The binder covers a surface of the bacterial divalent-cation tolerance protein CutA made up of two helices, the loop that follows the second of them, and nearby aromatic side chains on a strand. This surface offers nonpolar patches, charged side chains and exposed backbone.

Target sequence: MDAIVIHCTVPDKRIAKDIAKCILKYRMAACVSAIERVDSLFSWDGEIEKEKEVMLMIKTLRCNFDKIKTLITELHPYNVPEIIALPIVECSKEYLQWLVHETKQQ

Starting sequence of the 94-residue minibinder: GREIDPDSLTEEHLAVARRLLAHMAGDAAEAERLGFDELLDAMDRARRRPAPRHALVEAAARETGKSVMDVLRIGVAFRRLIRERTGDTRRWPR

Backbone model:
């Protein structure tokens, strides 16, 4: 099974919406979920920093990763955006069929 | 998808970059007249604002006859070139 979830954090909801709409419009993913009010703690220049962010969860096929990475890299305000893929190890048959159908190029 | 080498930019790539800048900055005449170094500086300033809407990418694609993916790849190449010139290597996005 070649289904994946891509995680990408963005600084605000407006950017999340713009990226999500673009991904869906070009049929690069079947679904983009946004989780608001994510508190990110991270190390930066020897200090612990905290930011409020929005996380995108992008449900797609592995073959679409490079297209999605290119799109996010161009649209994202950060120089090095967080773009990571996690495999979907199990998925109901009907959901997988829908995911494949919605990511077909027309 | 093939990445575009920022060390091998063509006049066609520059034309797309100018159309992107025109939409991001709202000044088409300036975007067309800037020299290469000034174009990179202007794009760097425009990109510090929130990401452009997909409509700006689509408009640039229509105006240049390029696909949306080509416009996106060109944008990424210019972003990489700007990062290399400025030395901005932040690992976490700030």

Every structure and outcome here reflects a computed view of the interface rather than a laboratory measurement.

At the start, helix 5 of the binder lies along the target's stretch from K67 to N79, and helix 4 meets target C22, K25 and Y26. The binder's C-terminal loop reaches target F42, W44, Y78 and P81. Each design makes one swap in the reference, which is the best binder so far.

## Design 1: R79K

The binder with R79K is predicted to bind more avidly than the starting reference. In helix 5, the arginine hydrogen-bonds to the backbone of target T73, H76, P77 and Y78, and lysine keeps these bonds except the one to P77. Its compact ammonium group may suit the carbonyls exposed where the target helix ends. Some contacts elsewhere disappear, however, so the contacts do not fully explain the gain. R79K is carried forward.

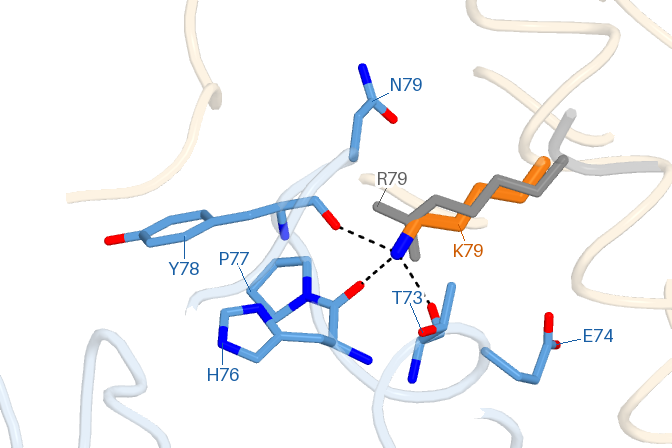
The R79K swap, with the old side chain in gray, the new one in orange, and target T73, E74 and H76 through N79 in blue. Dashes in these pictures mark polar contacts in a single prediction; only those that persist from model to model count as bonds in the text.

## Design 2: G75K

For the G75K variant, the predicted strength of binding shrinks sharply. The glycine, in helix 5, only grazes target E74, and with lysine the binder has no reliably modelled placement. A lysine near a glutamate looks attractive, but there may be too little room here for a side chain. The reference keeps G75.

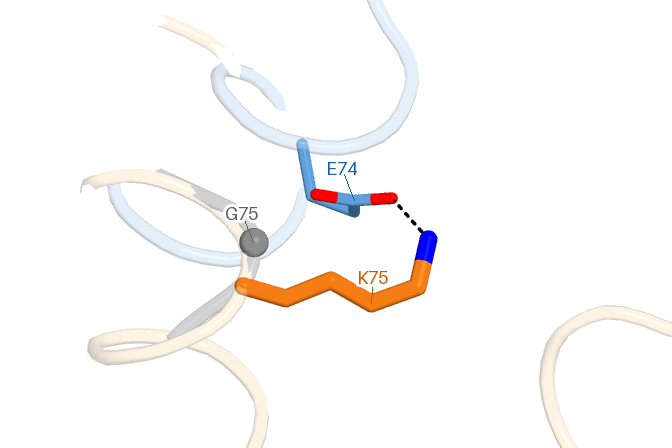
The G75K swap beside target E74.

## Design 3: H54T

H54T likely makes a far better binder than the reference, according to the prediction. In helix 4, histidine simply rests against target C22. Threonine keeps that contact and adds hydrogen bonds with target D18, involving both backbone and side chains. Binder P52 also settles against target R14 and D18, and binder M69 reaches target M28. A small hydroxyl-bearing residue plausibly lets this region sit closer to the target helix. H54T joins the reference.

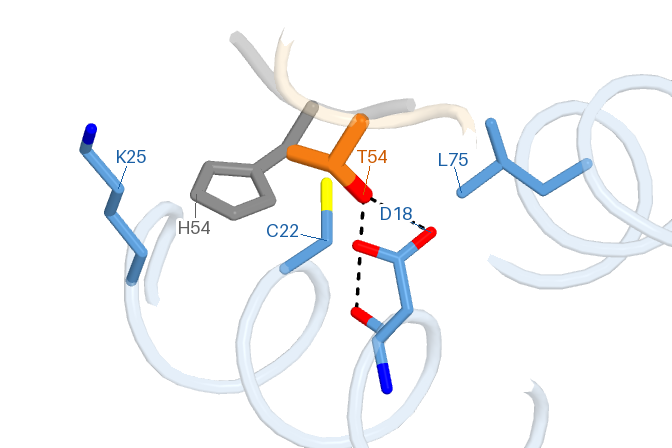
The H54T swap with target D18, C22, K25 and L75.

## Design 4: R47F

The computed call for R47F is that binding is far down. The arginine, in helix 3, forms a salt bridge with target E74, whereas the phenylalanine variant yields no trustworthy complex. An aromatic ring cannot replace the positive charge, which suggests that this pairing helps position the binder. The swap is dropped.

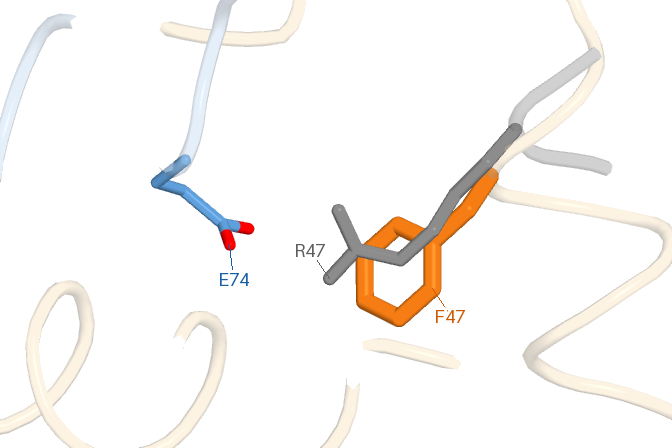
The R47F swap near target E74.

## Design 5: R53E

Compared with the reference, the expected binding outcome for R53E is a loss. Either loop residue bonds through its backbone to target D18, and glutamate adds a contact with target L75. However, binder P52 leaves target R14 and D18, and binder T54 loses its bond to the D18 backbone. A negative charge so near that aspartate may unsettle the loop. R53 stays.

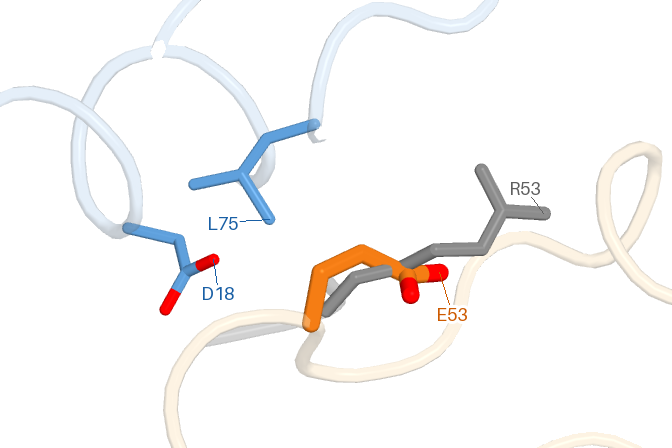
The R53E swap with target D18 and L75.

## Design 6: R83K

The binder with R83K is expected to bind about as avidly as the reference. This helix 5 arginine now only brushes target N79 and V80, and lysine brushes N79 alone. Exchanging one positive side chain for another at so loose a contact apparently matters little. The reference is unchanged.

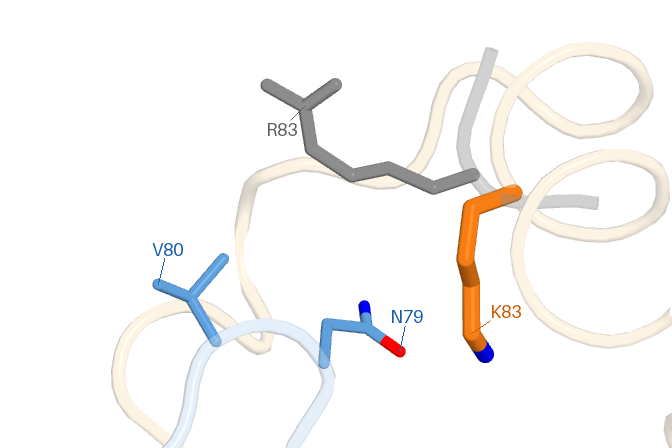
The R83K swap near target N79 and V80.

## Design 7: E58M

For the E58M variant, modelled binding strength falls steeply. The helix 4 glutamate forms a salt bridge with target K25 and a hydrogen bond with target Y26. Methionine lies against both but makes neither bond, and binder P52 and M69 lose the contacts they gained with H54T. Nonpolar packing seems a poor substitute for the carboxylate, and the swap is set aside.

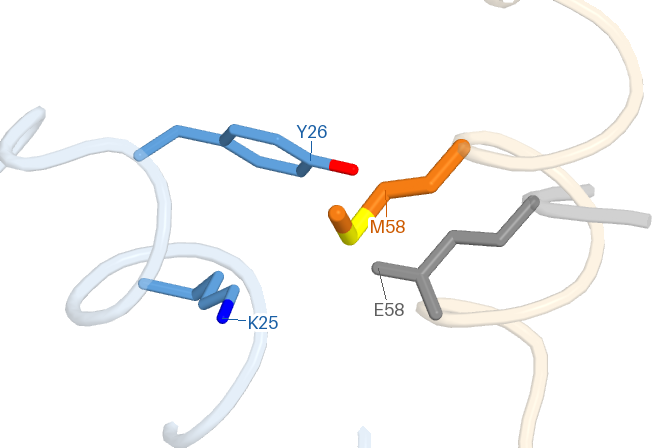
The E58M swap facing target K25 and Y26.

## Design 8: G75S

G75S gives what is predicted to be a poorer binder than the reference. Serine adds a hydrogen bond to target E74, which glycine hardly reaches, and binder K79 and R83 gain bonds to the target backbone. Yet binder P52 and R53 lose their hold around target R14 and D18. Together with G75K, this suggests that added bulk here disturbs how the binder sits. Glycine is retained.

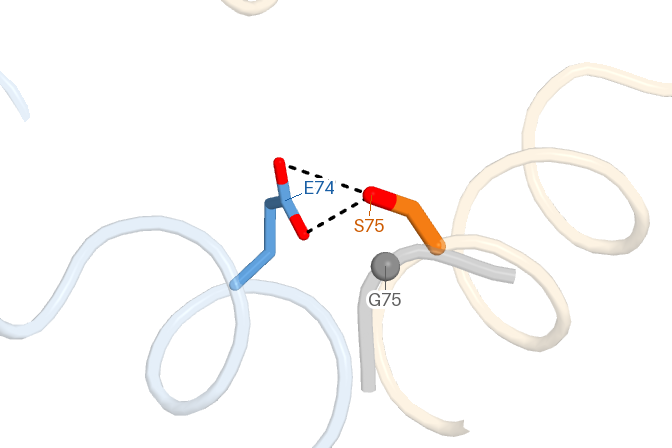
The G75S swap beside target E74.

## Design 9: P93L

The prediction for P93L is that binding is up. Although this C-terminal loop position touches the target in the starting design, neither the reference's proline nor the new leucine makes a consistent contact. The contacts therefore do not explain the gain, though removing proline may free the loop's backbone. P93L is carried forward.

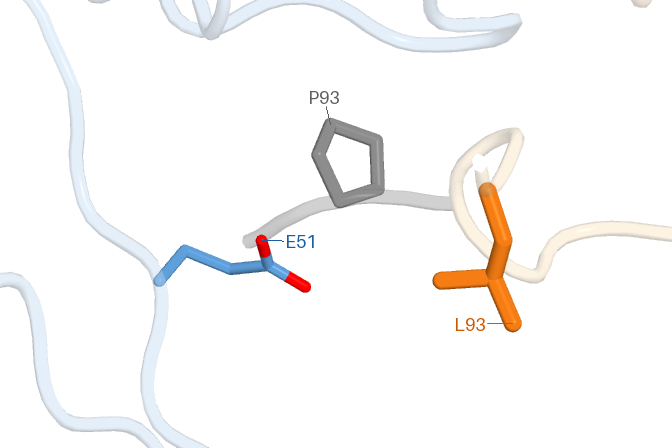
The P93L swap with target E51, the old binder laid onto the new pose.

## Design 10: R90H

Against the reference, the modelled binding outcome for R90H is a wash. The loop arginine lies against target W44 and forms salt bridges with target D45 and E49. Histidine gives up the bridges but keeps the W44 contact and adds a hydrogen bond to it. The changes may offset each other, or the bridges may be worth little. The reference keeps R90.

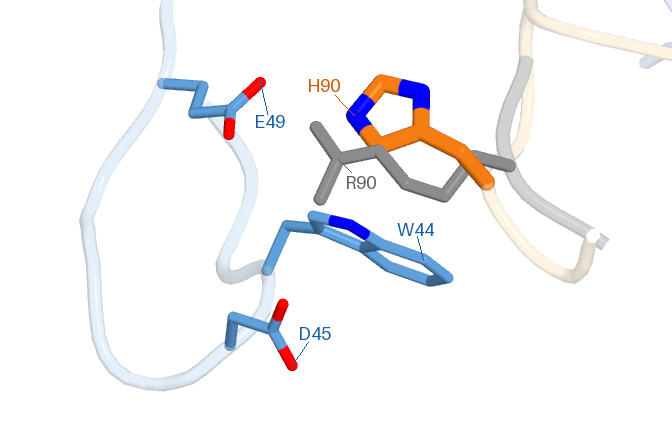
The R90H swap with target W44, D45 and E49.

## Design 11: E58V

The binder with E58V is predicted to bind less avidly than the reference. Valine loses glutamate's salt bridge to target K25 and hydrogen bond to target Y26, leaving only a glancing contact with the tyrosine. As with methionine, the missing polar bonds are the probable cost, although the contacts do not settle why valine costs less. E58 stays.

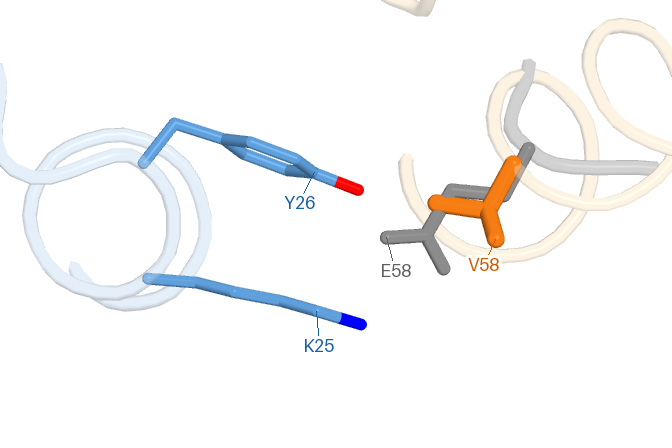
The E58V swap facing target K25 and Y26.

## Design 12: V76K

For the V76K variant, the expected strength of binding shrinks. The helix 5 valine nestles against target T70, T73 and E74. Lysine keeps the threonine contacts and the backbone hydrogen bond to E74, but no longer packs against that glutamate and forms no salt bridge with it. Binder M69 also loses target M28. A compact nonpolar side chain appears to fit better, and valine remains.

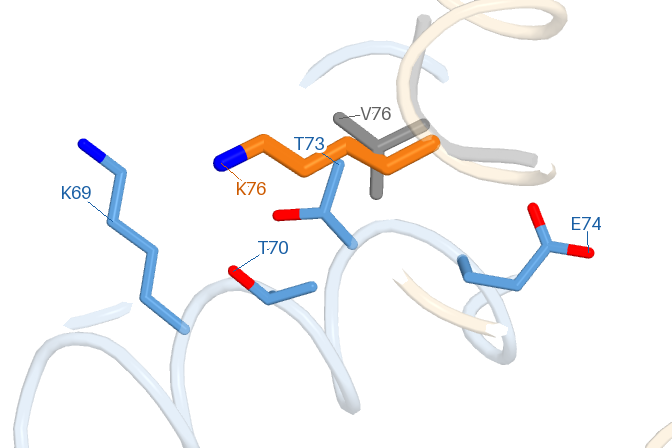
The V76K swap with target K69, T70, T73 and E74.

## Design 13: P50V

P50V gives a binder computed to be on par with the reference. The loop proline touches target P77, while valine has no lasting contact. Binder A51 takes over at P77, binder P52 shifts from target R14 and D18 to E74, and binder R53 loses its D18 bond and nears the like charge of target R14. The loop seems to rearrange at little net cost. The swap is not adopted.

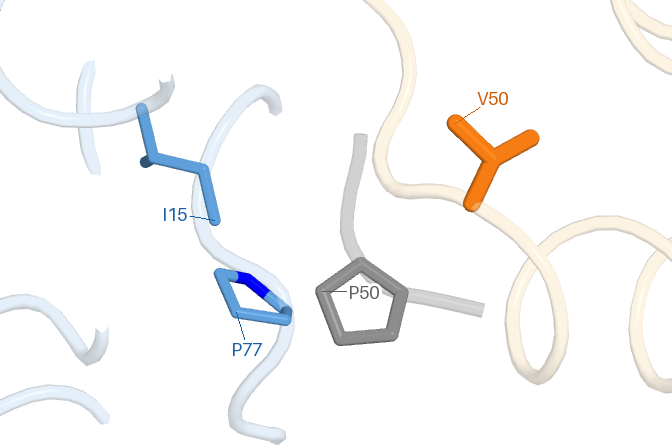
The P50V swap near target I15 and P77.

## Design 14: L72H

The computed call for L72H is that binding is sharply down. In helix 5, leucine sits against target L71, E74 and L75. Histidine hydrogen-bonds to E74 and touches target Y26 but abandons both leucines, and binder P50 and P52 lose contacts as well. The likely cause is a polar ring placed on a largely nonpolar patch. The reference keeps L72.

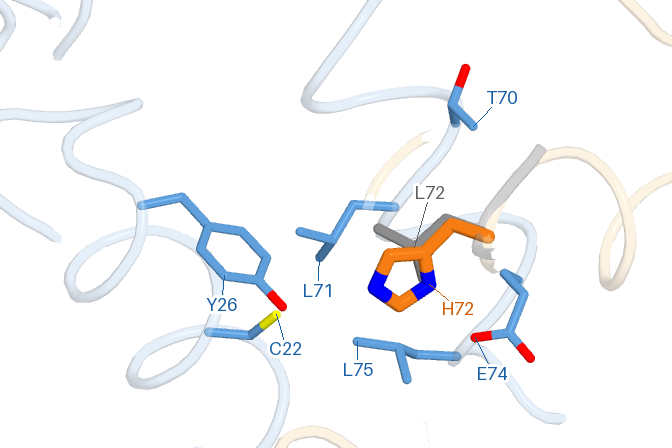
The L72H swap among target C22, Y26, T70, L71, E74 and L75.

## Design 15: T54D

Relative to the reference, the predicted binding outcome for T54D is a large loss. Aspartate still touches target C22 and gains a salt bridge with target K25, but threonine's hydrogen bonds to target D18 vanish, as does the one from binder R53. Repulsion between the aspartates probably pushes this segment away from D18. T54 stays.

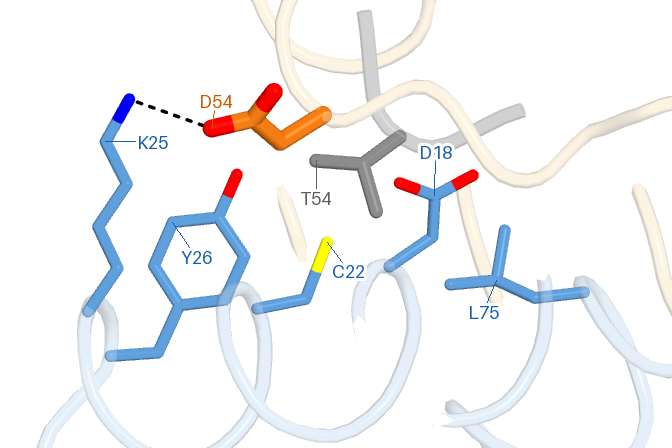
The T54D swap with target D18, C22, K25, Y26 and L75.

## Design 16: W92S

The binder with W92S is expected to bind more avidly than the reference. In the C-terminal loop, tryptophan contacts only target Y78. Serine touches both Y78 and P81 of the target and forms a backbone-to-backbone hydrogen bond with target V80, although binder R90 leaves target W44. The smaller side chain may let the main chains come close enough to pair. W92S is carried forward.

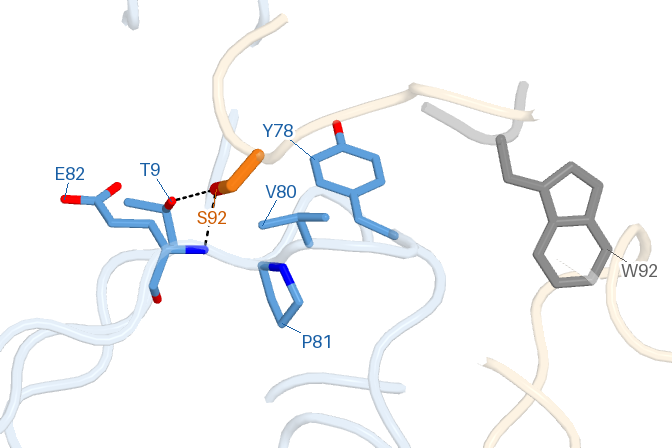
The W92S swap with target T9, Y78, V80, P81 and E82, the old binder laid onto the new pose.

## Design 17: T54H

For the T54H variant, predicted binding strength drops greatly. Restoring the original histidine preserves the contact with target C22 but removes the hydrogen bonds to target D18, and binder P52 and R53 lose their contacts in that area. This mirrors H54T and supports the inference that threonine secures the segment at D18. The swap is dropped.

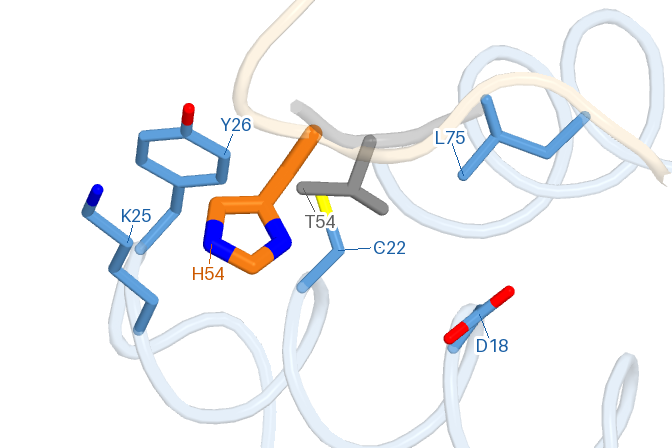
The T54H swap with target D18, C22, K25, Y26 and L75.

## What this surface asks of a binder

The best design combines H54T, R79K, W92S and P93L. It is predicted to bind far better than the starting design, and its interface is modelled with confidence.

Final sequence: GREIDPDSLTEEHLAVARRLLAHMAGDAAEAERLGFDELLDAMDRARRRPAPRTALVEAAARETGKSVMDVLRIGVAFKRLIRERTGDTRRSLR

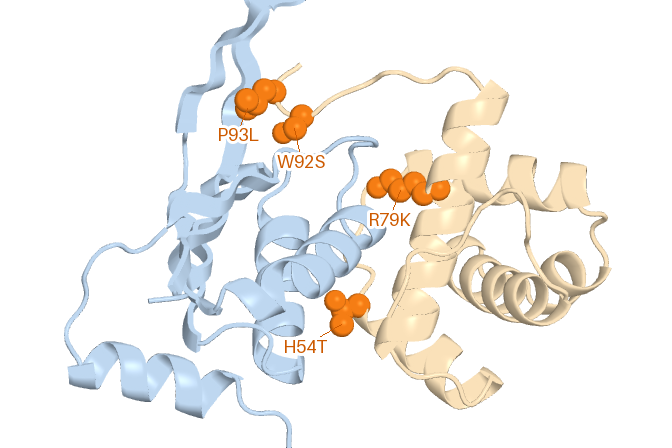
The whole final complex, with the target in pale blue, the binder in pale orange, and side chains that differ from the start as orange spheres.

The predictions favor a nonpolar face on binder helix 5, with leucine at 72 against target L71 and L75, valine at 76 against target T70, T73 and E74, and glycine at 75. Around that face, they favor well-matched polar groups on the binder: arginine at 47 for target E74, threonine at 54 for target D18, glutamate at 58 for target K25 and Y26, and lysine at 79 for the backbone of target T73, H76 and Y78. In the binder's C-terminal loop, they prefer a small serine at 92, whose backbone pairs with target V80, and leucine over proline at 93 for reasons that remain unclear. Binder positions 50, 83 and 90 tolerate the swaps tried.

The predictions disfavor added bulk at binder position 75, polar or charged replacements at 72 and 76, nonpolar replacements at 47 and 58, histidine at 54, and negative charge at 53 or 54 beside target D18. A new hydrogen bond or salt bridge is not enough by itself, since several designs gain one and still fare worse while loosening the hold of binder residues 52 to 54 around target R14 and D18.